The target is a bacterial UPF0033 domain-containing protein.

Target sequence: MSAIVDATGLSCPQPVILTMNEIKKVGRGEITVLVDTVTSKENVSRAAIAQGWTLKSVEEEGETFRITITKS

Starting nanobody, numbered sequentially along the chain: EVQLVESGGGLVQPGGSLTLSCAASGFTVSDYGNAWYRQAPGKKRELVAGITFRGNTDYMDSVKGRFTISRDNAKNSVYLQMNSLRAEDTAVYYCATLRKKTTIISAENDYLWGQGTLVTVSS

Modelled complex:
Amino acid sequence: MSAIVDATGLSCPQPVILTMNEIKKVGRGEITVLVDTVTSKENVSRAAIAQGWTLKSVEEEGETFRITITKS
Amino acid sequence: EVQLVESGGGLVQPGGSLTLSCAASGFTVSDYGNAWYRQAPGKKRELVAGITFRGNTDYMDSVKGRFTISRDNAKNSVYLQMNSLRAEDTAVYYCATLRKKTTIISAENDYLWGQGTLVTVSS
Repeated sequence: MSAIVDATGLSCPQPVILTMNEIKKVGRGEITVLVDTVTSKENVSRAAIAQGWTLKSVEEEGETFRITITKS
Repeated sequence: EVQLVESGGGLVQPGGSLTLSCAASGFTVSDYGNAWYRQAPGKKRELVAGITFRGNTDYMDSVKGRFTISRDNAKNSVYLQMNSLRAEDTAVYYCATLRKKTTIISAENDYLWGQGTLVTVSS
């Protein structure tokens, strides 16, 4: 685990912006992104894949989606 | 004066439990993200658990289901409940609090650090 990006309570486009900024900052590793809408889950996942990161898992816990992305 | 003071470390047998406490003074601990890091001898310091100022948590894979990070606002404290302890959990555990209101917890952040408390898991 390299970082936790808590984007819950944020509306489009903030979850994607925060995720993209953290991806650029660390360059590689494992990032957990927390969002609370299906739209943000889909957009964050898609953006991460477009940046060459692997979608390790997407877990739903209550109203929160937990997205784990990795890049070696 | 701002401080974090850890307590609750000690010697425990494998399978045992410990509760680490981190008392904050000089600021309200729940206004910021909080983390527990650990460092074993000869190893890099690693992020064990984090709780954002919004209250959302995450854990390193090897401790998921065994460790729980929490806060008690009335006591201005952060806790790490450690269950089913293993020899590989032996380390100095550090409480860390972000110096800024950000929803991002990472090793690159600027933290206020506690002094550390030693946890030894040995039969």

All structures and effects on binding described here were computed rather than measured, and they may be mistaken.

## Mutant 1: p.Ile104Phe

The mutation p.Ile104Phe, in the binder's CDR3 loop, ranked far lower than the starting design. Ile104 had rested against Val5, on a strand of the target, and with phenylalanine in its place the binder could not be positioned reliably. Both side chains are hydrophobic, so the likely problem was size or shape: a broad, rigid ring may need more room than this spot offers. The starting design remained the current lead.

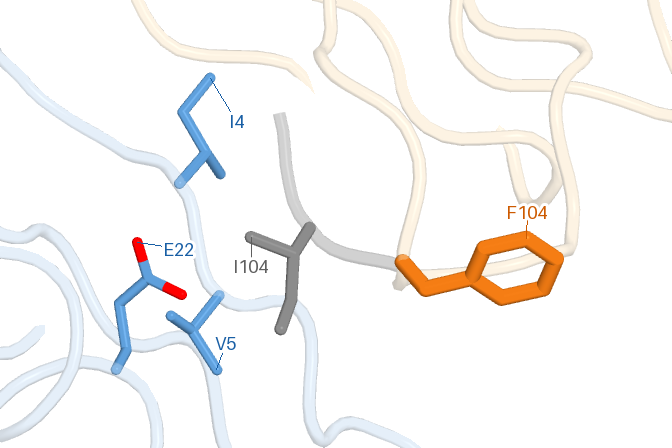
The p.Ile104Phe mutant laid onto the earlier design's pose, with the old side chain in gray, the new one in orange and target residues Ile4, Val5 and Glu22 in blue. In every panel, a dashed line is a polar contact in that particular model; only those that persist from model to model count as bonds in the text.

## Mutant 2: p.Asn56Arg and p.Thr103Val

Together, p.Asn56Arg in CDR2 and p.Thr103Val in CDR3 were predicted to weaken binding greatly, and neither was kept. The binder's Asn56 had hydrogen-bonded to target Asp6 and Thr8 while lying against Asp6 and Leu34. Binder Thr103 had held the backbone of the same aspartate through both its own backbone and its hydroxyl group.

The mutant gave no dependable model of the complex. Arginine may have been too long for asparagine's close polar contacts, and valine has threonine's shape without its hydroxyl, but the two effects could not be separated.

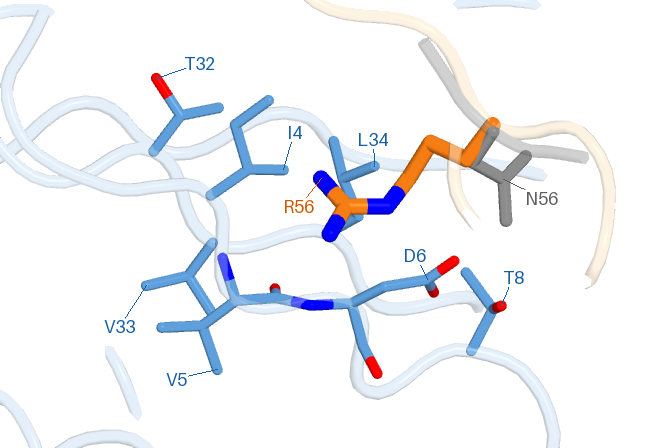
The p.Asn56Arg mutation laid onto the earlier design's pose, among target residues including Asp6, Thr8 and Leu34.

## Mutant 3: p.Asp58Phe

With p.Asp58Phe in CDR2, the design ranked lower than the current lead and was dropped. The binder's Asp58 had formed a salt bridge with target Arg66 and a hydrogen bond with Thr32, while fitting against the target's Met1, Ile4 and Thr32. Where the phenylalanine would sit was uncertain. A ring might suit the hydrophobic neighbors, but it can replace neither the charge nor the hydrogen bond, and that loss probably mattered more.

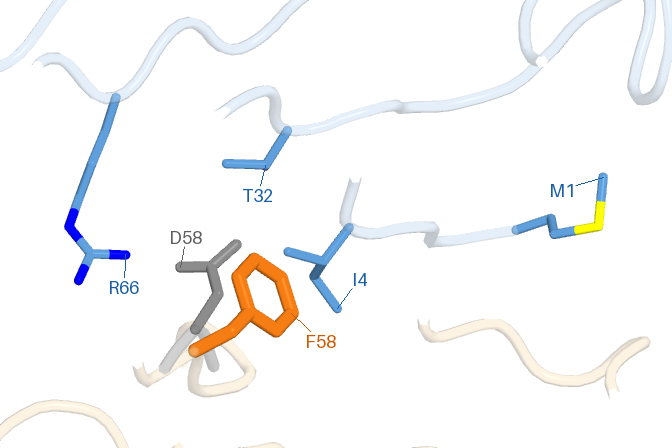
Close-up of p.Asp58Phe with target Met1, Ile4, Thr32 and Arg66.

## Mutant 4: p.Asp58Phe and p.Ile104Val

Combining p.Asp58Phe with p.Ile104Val also ranked lower, leaving the current lead unchanged. The binder again gave up the carboxylate that had paired with target Arg66, and its side chain beside target Val5 became shorter. No trustworthy bound arrangement emerged. Since p.Asp58Phe alone had caused a similar drop, this result said little about the valine.

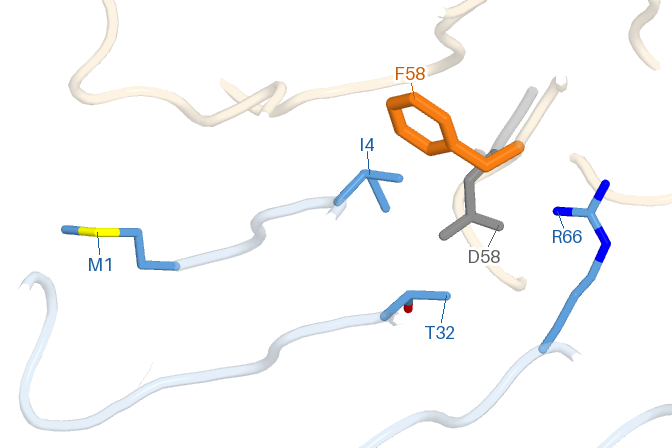
The p.Asp58Phe site in the double mutant, with target Met1, Ile4, Thr32 and Arg66.

## Mutant 5: p.Gly50Val

The CDR2 mutation p.Gly50Val was predicted to weaken binding and was not carried forward. Binder Gly50 had only grazed target Ile4, and the valine mutant could not be placed on the target with confidence. A glycine near a hydrophobic residue can look like a gap waiting to be filled. Here, a branched side chain may instead have crowded the target strand or the binder's own neighboring residues.

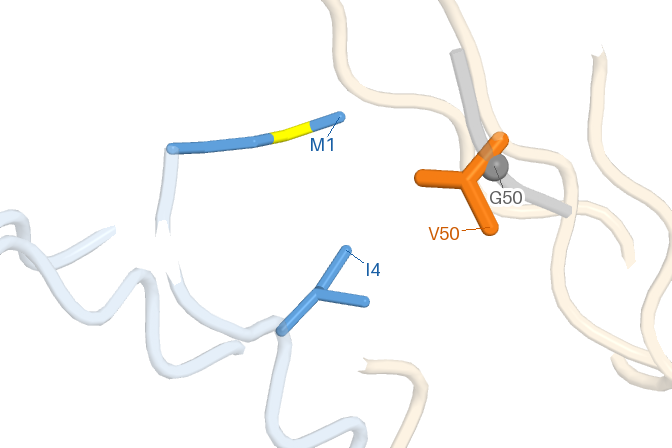
Close-up of p.Gly50Val with target Met1 and Ile4.

## Mutant 6: p.Thr52Lys

The mutant carrying p.Thr52Lys in CDR2 ranked far lower, so the threonine stayed. Binder Thr52 had sat against target Asp6 and hydrogen-bonded to it, whereas the lysine left the binding mode unresolved. A positive charge next to an aspartate sounds attractive, but threonine already reached that partner with a very short side chain. Lysine's amine may have overshot it, leaving a long chain to fit into a small space.

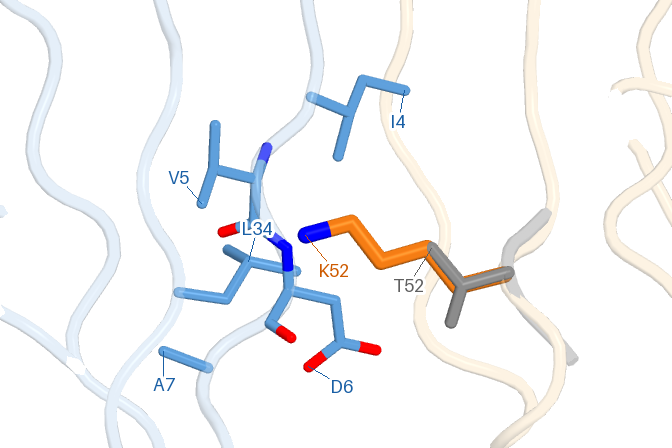
The p.Thr52Lys mutant laid onto the earlier design's pose, near target residues including Ile4, Asp6 and Leu34.

## Mutant 7: p.Thr103Lys

A lysine in CDR3, p.Thr103Lys, was predicted to weaken binding sharply and was also discarded. Binder Thr103 had nestled against target Asp6, with its hydrogen bonds directed at that residue's backbone. The mutant's contacts could not be established. A plausible reading is that this position depends on a close approach between the two backbones, which a long, charged side chain could disturb.

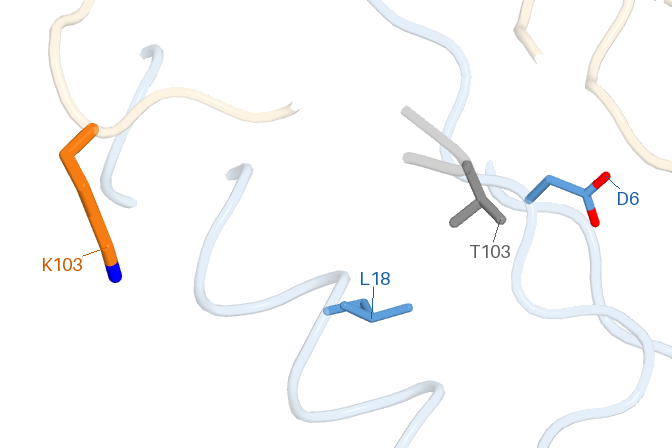
The p.Thr103Lys mutant laid onto the earlier design's pose, with target Asp6 and Leu18.

## Mutant 8: p.Ile104Val

On its own, p.Ile104Val ranked higher than the starting design and became the current lead. The binder's Val104 kept the contact that isoleucine had made with target Val5, while nearby binder Ser106 lost its packing against target Ala3.

Those contacts alone do not explain the gain. Still, the series at this position suggests limited room: the smaller valine did better than isoleucine, and the larger phenylalanine did far worse. Valine also retains the branched shape that suits an extended backbone. In mutant 4, its benefit had apparently been masked by p.Asp58Phe.

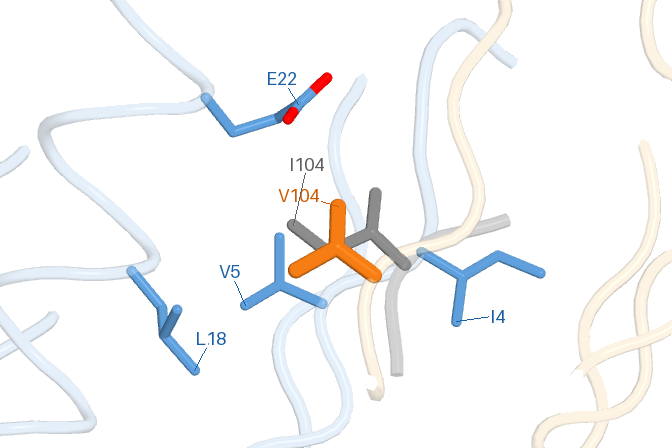
Close-up of p.Ile104Val with target Ile4, Val5, Leu18 and Glu22.

## Mutant 9: p.Tyr59Ile and p.Ser106Tyr

Adding p.Tyr59Ile in CDR2 and p.Ser106Tyr in CDR3 gave a mutant that ranked far lower than the current lead, and both were set aside. In that lead, binder Tyr59 made only glancing contact with target Met1, and binder Ser106 hydrogen-bonded to Glu22 on a target helix. The mutant had no reliable docked structure. Replacing the small serine with a bulky ring was the more obvious risk, though removing Tyr59 could have affected the nanobody's own structure.

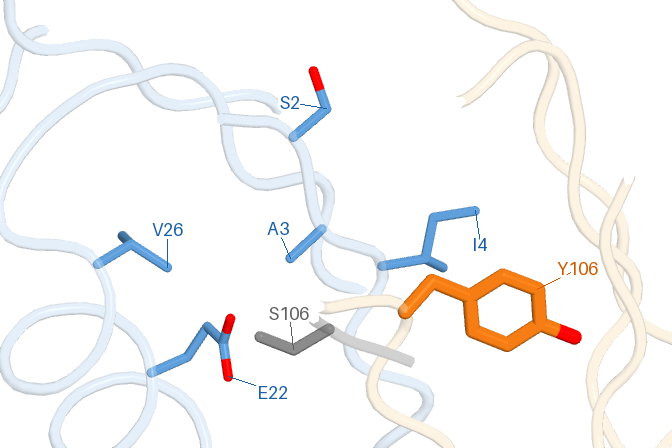
The p.Ser106Tyr site in the double mutant, with target Ser2, Ala3, Ile4, Glu22 and Val26.

## Mutant 10: p.Ser106Tyr

Alone, p.Ser106Tyr was again predicted to weaken binding greatly, so the current lead kept its serine. This mutation was therefore enough to cause a drop like the previous one, although p.Tyr59Ile was not thereby shown to be harmless. The complex was once more too uncertain to interpret. Tyrosine has a hydroxyl too, but carries it much farther from the backbone, probably too far to reproduce the bond from binder Ser106 to target Glu22.

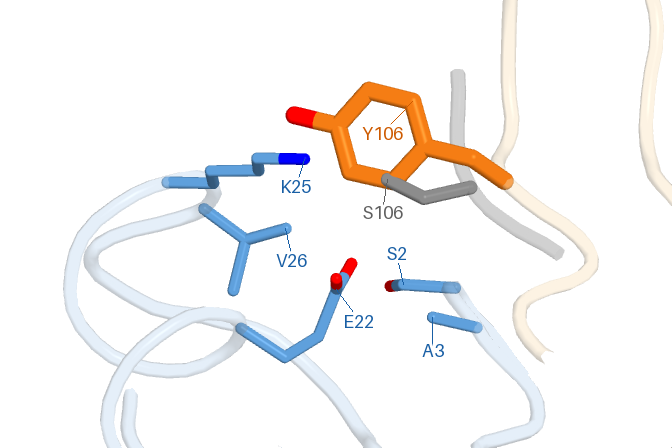
Close-up of p.Ser106Tyr with target Ser2, Ala3, Glu22, Lys25 and Val26.

## Mutant 11: p.Glu108Gly

The CDR3 mutation p.Glu108Gly was predicted to strengthen binding, and it joined p.Ile104Val in the current lead. Binder Glu108 had leaned against target Lys25 without forming a salt bridge, despite their opposite charges. Glycine hardly reached that lysine, but the next binder residue, Asn109, gained a hydrogen bond to it. Removing the side chain and loosening the backbone may have let the loop settle so that a neighbor could make a more useful contact.

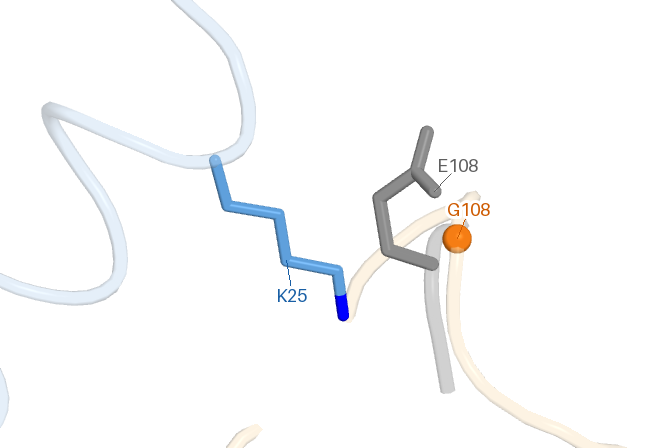
Close-up of p.Glu108Gly with target Lys25.

## Mutant 12: p.Thr52Tyr and p.Tyr59Trp

The CDR2 pair p.Thr52Tyr and p.Tyr59Trp ranked far lower and was not kept. Binder Thr52 had been hydrogen-bonded snugly to target Asp6, while binder Tyr59 just brushed target Met1. With both side chains enlarged, no convincing placement was found. Crowding at position 52 would fit the earlier lysine result, but the tryptophan may have contributed as well.

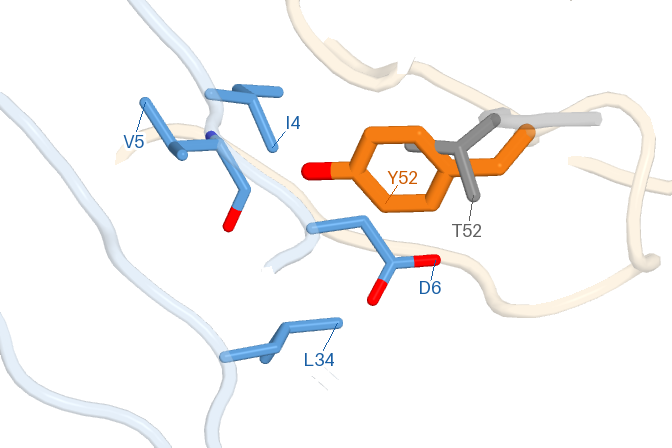
Close-up of p.Thr52Tyr with target Ile4, Val5, Asp6 and Leu34.

## Mutant 13: p.Asn56His and p.Thr103Pro

With p.Asn56His in CDR2 and p.Thr103Pro in CDR3, the design ranked higher, and both mutations entered the current lead. Binder His56 preserved the hydrogen bond to target Asp6 and the packing against Asp6 and Leu34, while trading the hydrogen bond to target Thr8 for a packing contact. Binder Pro103 lost the bond made by threonine's hydroxyl, but still lay against target Asp6 and kept the backbone-to-backbone hydrogen bond, which proline can accept through its carbonyl.

Histidine may cover this patch more fully while remaining polar, and proline may stiffen the loop in a suitable shape. Neither was tested alone, so the gain belongs to the pair. Arginine and valine had fared very poorly at these same positions, a reminder that one unfavorable pair does not exhaust a site.

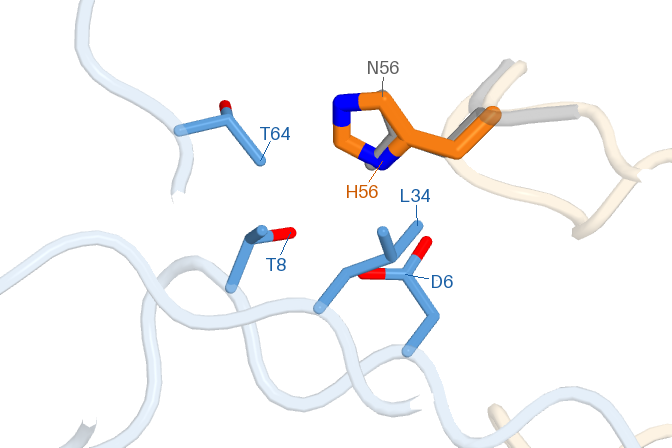
Close-up of p.Asn56His with target Asp6, Thr8, Leu34 and Thr64.

## Mutant 14: p.Ile105Trp

A large weakening of binding was predicted for p.Ile105Trp in CDR3, and the current lead stood. Binder Ile105 had both packed against target Ile4 and joined it through backbone hydrogen bonding, as neighboring strands do in a sheet. The tryptophan mutant had no well-defined position on the target. Its much larger ring system may have kept the backbones too far apart to pair.

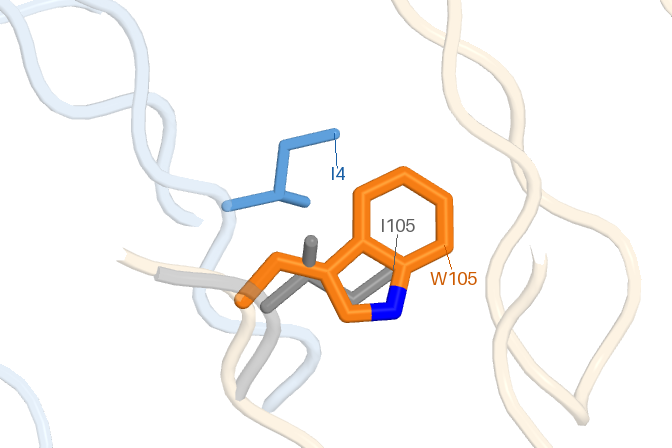
Close-up of p.Ile105Trp with target Ile4.

## Mutant 15: p.Thr52Arg and p.Thr57Glu

Introducing p.Thr52Arg and p.Thr57Glu into CDR2 made the design rank far lower, so both threonines stayed. Binder Thr52 had hydrogen-bonded to target Asp6, and binder Thr57 had used its backbone to bond to target Arg66. Each new charge was opposite to that of its target partner, yet the modelled complex was unreliable. Excess bulk at position 52 again seems likely, as with lysine and tyrosine, although the glutamate's share is unknown.

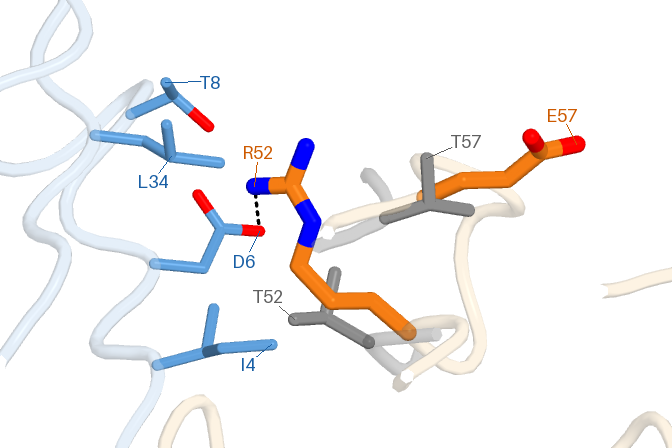
Close-up of p.Thr52Arg and p.Thr57Glu with target Ile4, Asp6, Thr8 and Leu34.

## Mutant 16: p.Ser106His

The CDR3 mutation p.Ser106His ranked lower than the current lead and was not adopted. Where the binder's serine had hydrogen-bonded to target Glu22, histidine rested against target Ala3. Binder Val104 gained contact with target Glu22, but binder Asn109 lost its hydrogen bond to target Lys25. The added packing apparently did not make up for the lost polar links to the helix.

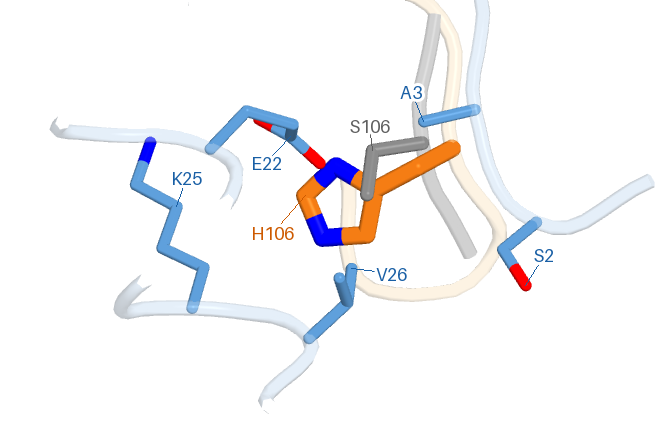
Close-up of p.Ser106His with target Ser2, Ala3, Glu22, Lys25 and Val26.

## The final design

Mutant 13 was the best design overall, carrying p.Asn56His, p.Thr103Pro, p.Ile104Val and p.Glu108Gly. It ranked far higher than the starting nanobody, and its interface was predicted with confidence.

Final sequence: EVQLVESGGGLVQPGGSLTLSCAASGFTVSDYGNAWYRQAPGKKRELVAGITFRGHTDYMDSVKGRFTISRDNAKNSVYLQMNSLRAEDTAVYYCATLRKKTPVISAGNDYLWGQGTLVTVSS

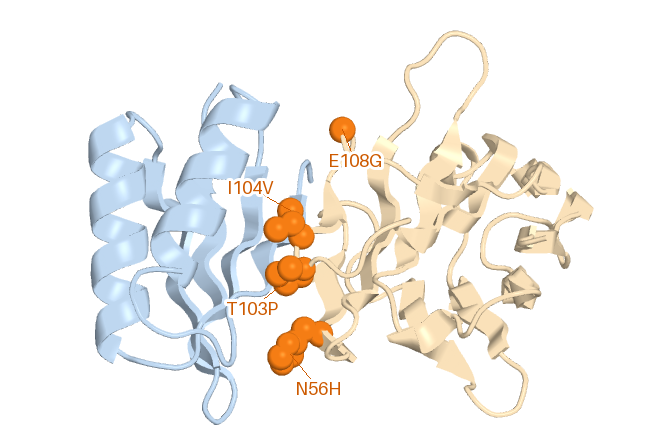
The whole final complex, with the target in pale blue, the binder in pale orange and the side chains that differ from the start as orange spheres.

## What this target wants from a binder

The predictions favored a close fit along the target strand from Ile4 to Asp6. In CDR3, that meant backbone pairing through Pro103 and Ile105, with a small hydrophobic valine at 104 against target Val5. Farther along the loop, they favored a small hydrogen-bonding serine at 106 for target Glu22, and glycine at 108, with binder Asn109 reaching target Lys25.

In CDR2, the preferred arrangement surrounded target Asp6 and Thr8 with a short polar Thr52, an Arg54 and a His56, the last supported only in combination with Pro103. An acidic residue at binder position 58 suited target Arg66 and Thr32. Framework residues Leu47 and Asp61 contacted target Met1 and Lys56, respectively, but like binder Arg54 they were never varied.

The predictions generally disfavored added bulk: aromatic rings at binder positions 58, 104, 105 and 106, valine in place of Gly50, and lysine at 52 or 103, even with the target's Asp6 close by. They favored compact side chains that preserved the backbone pairing and the short polar contacts around it.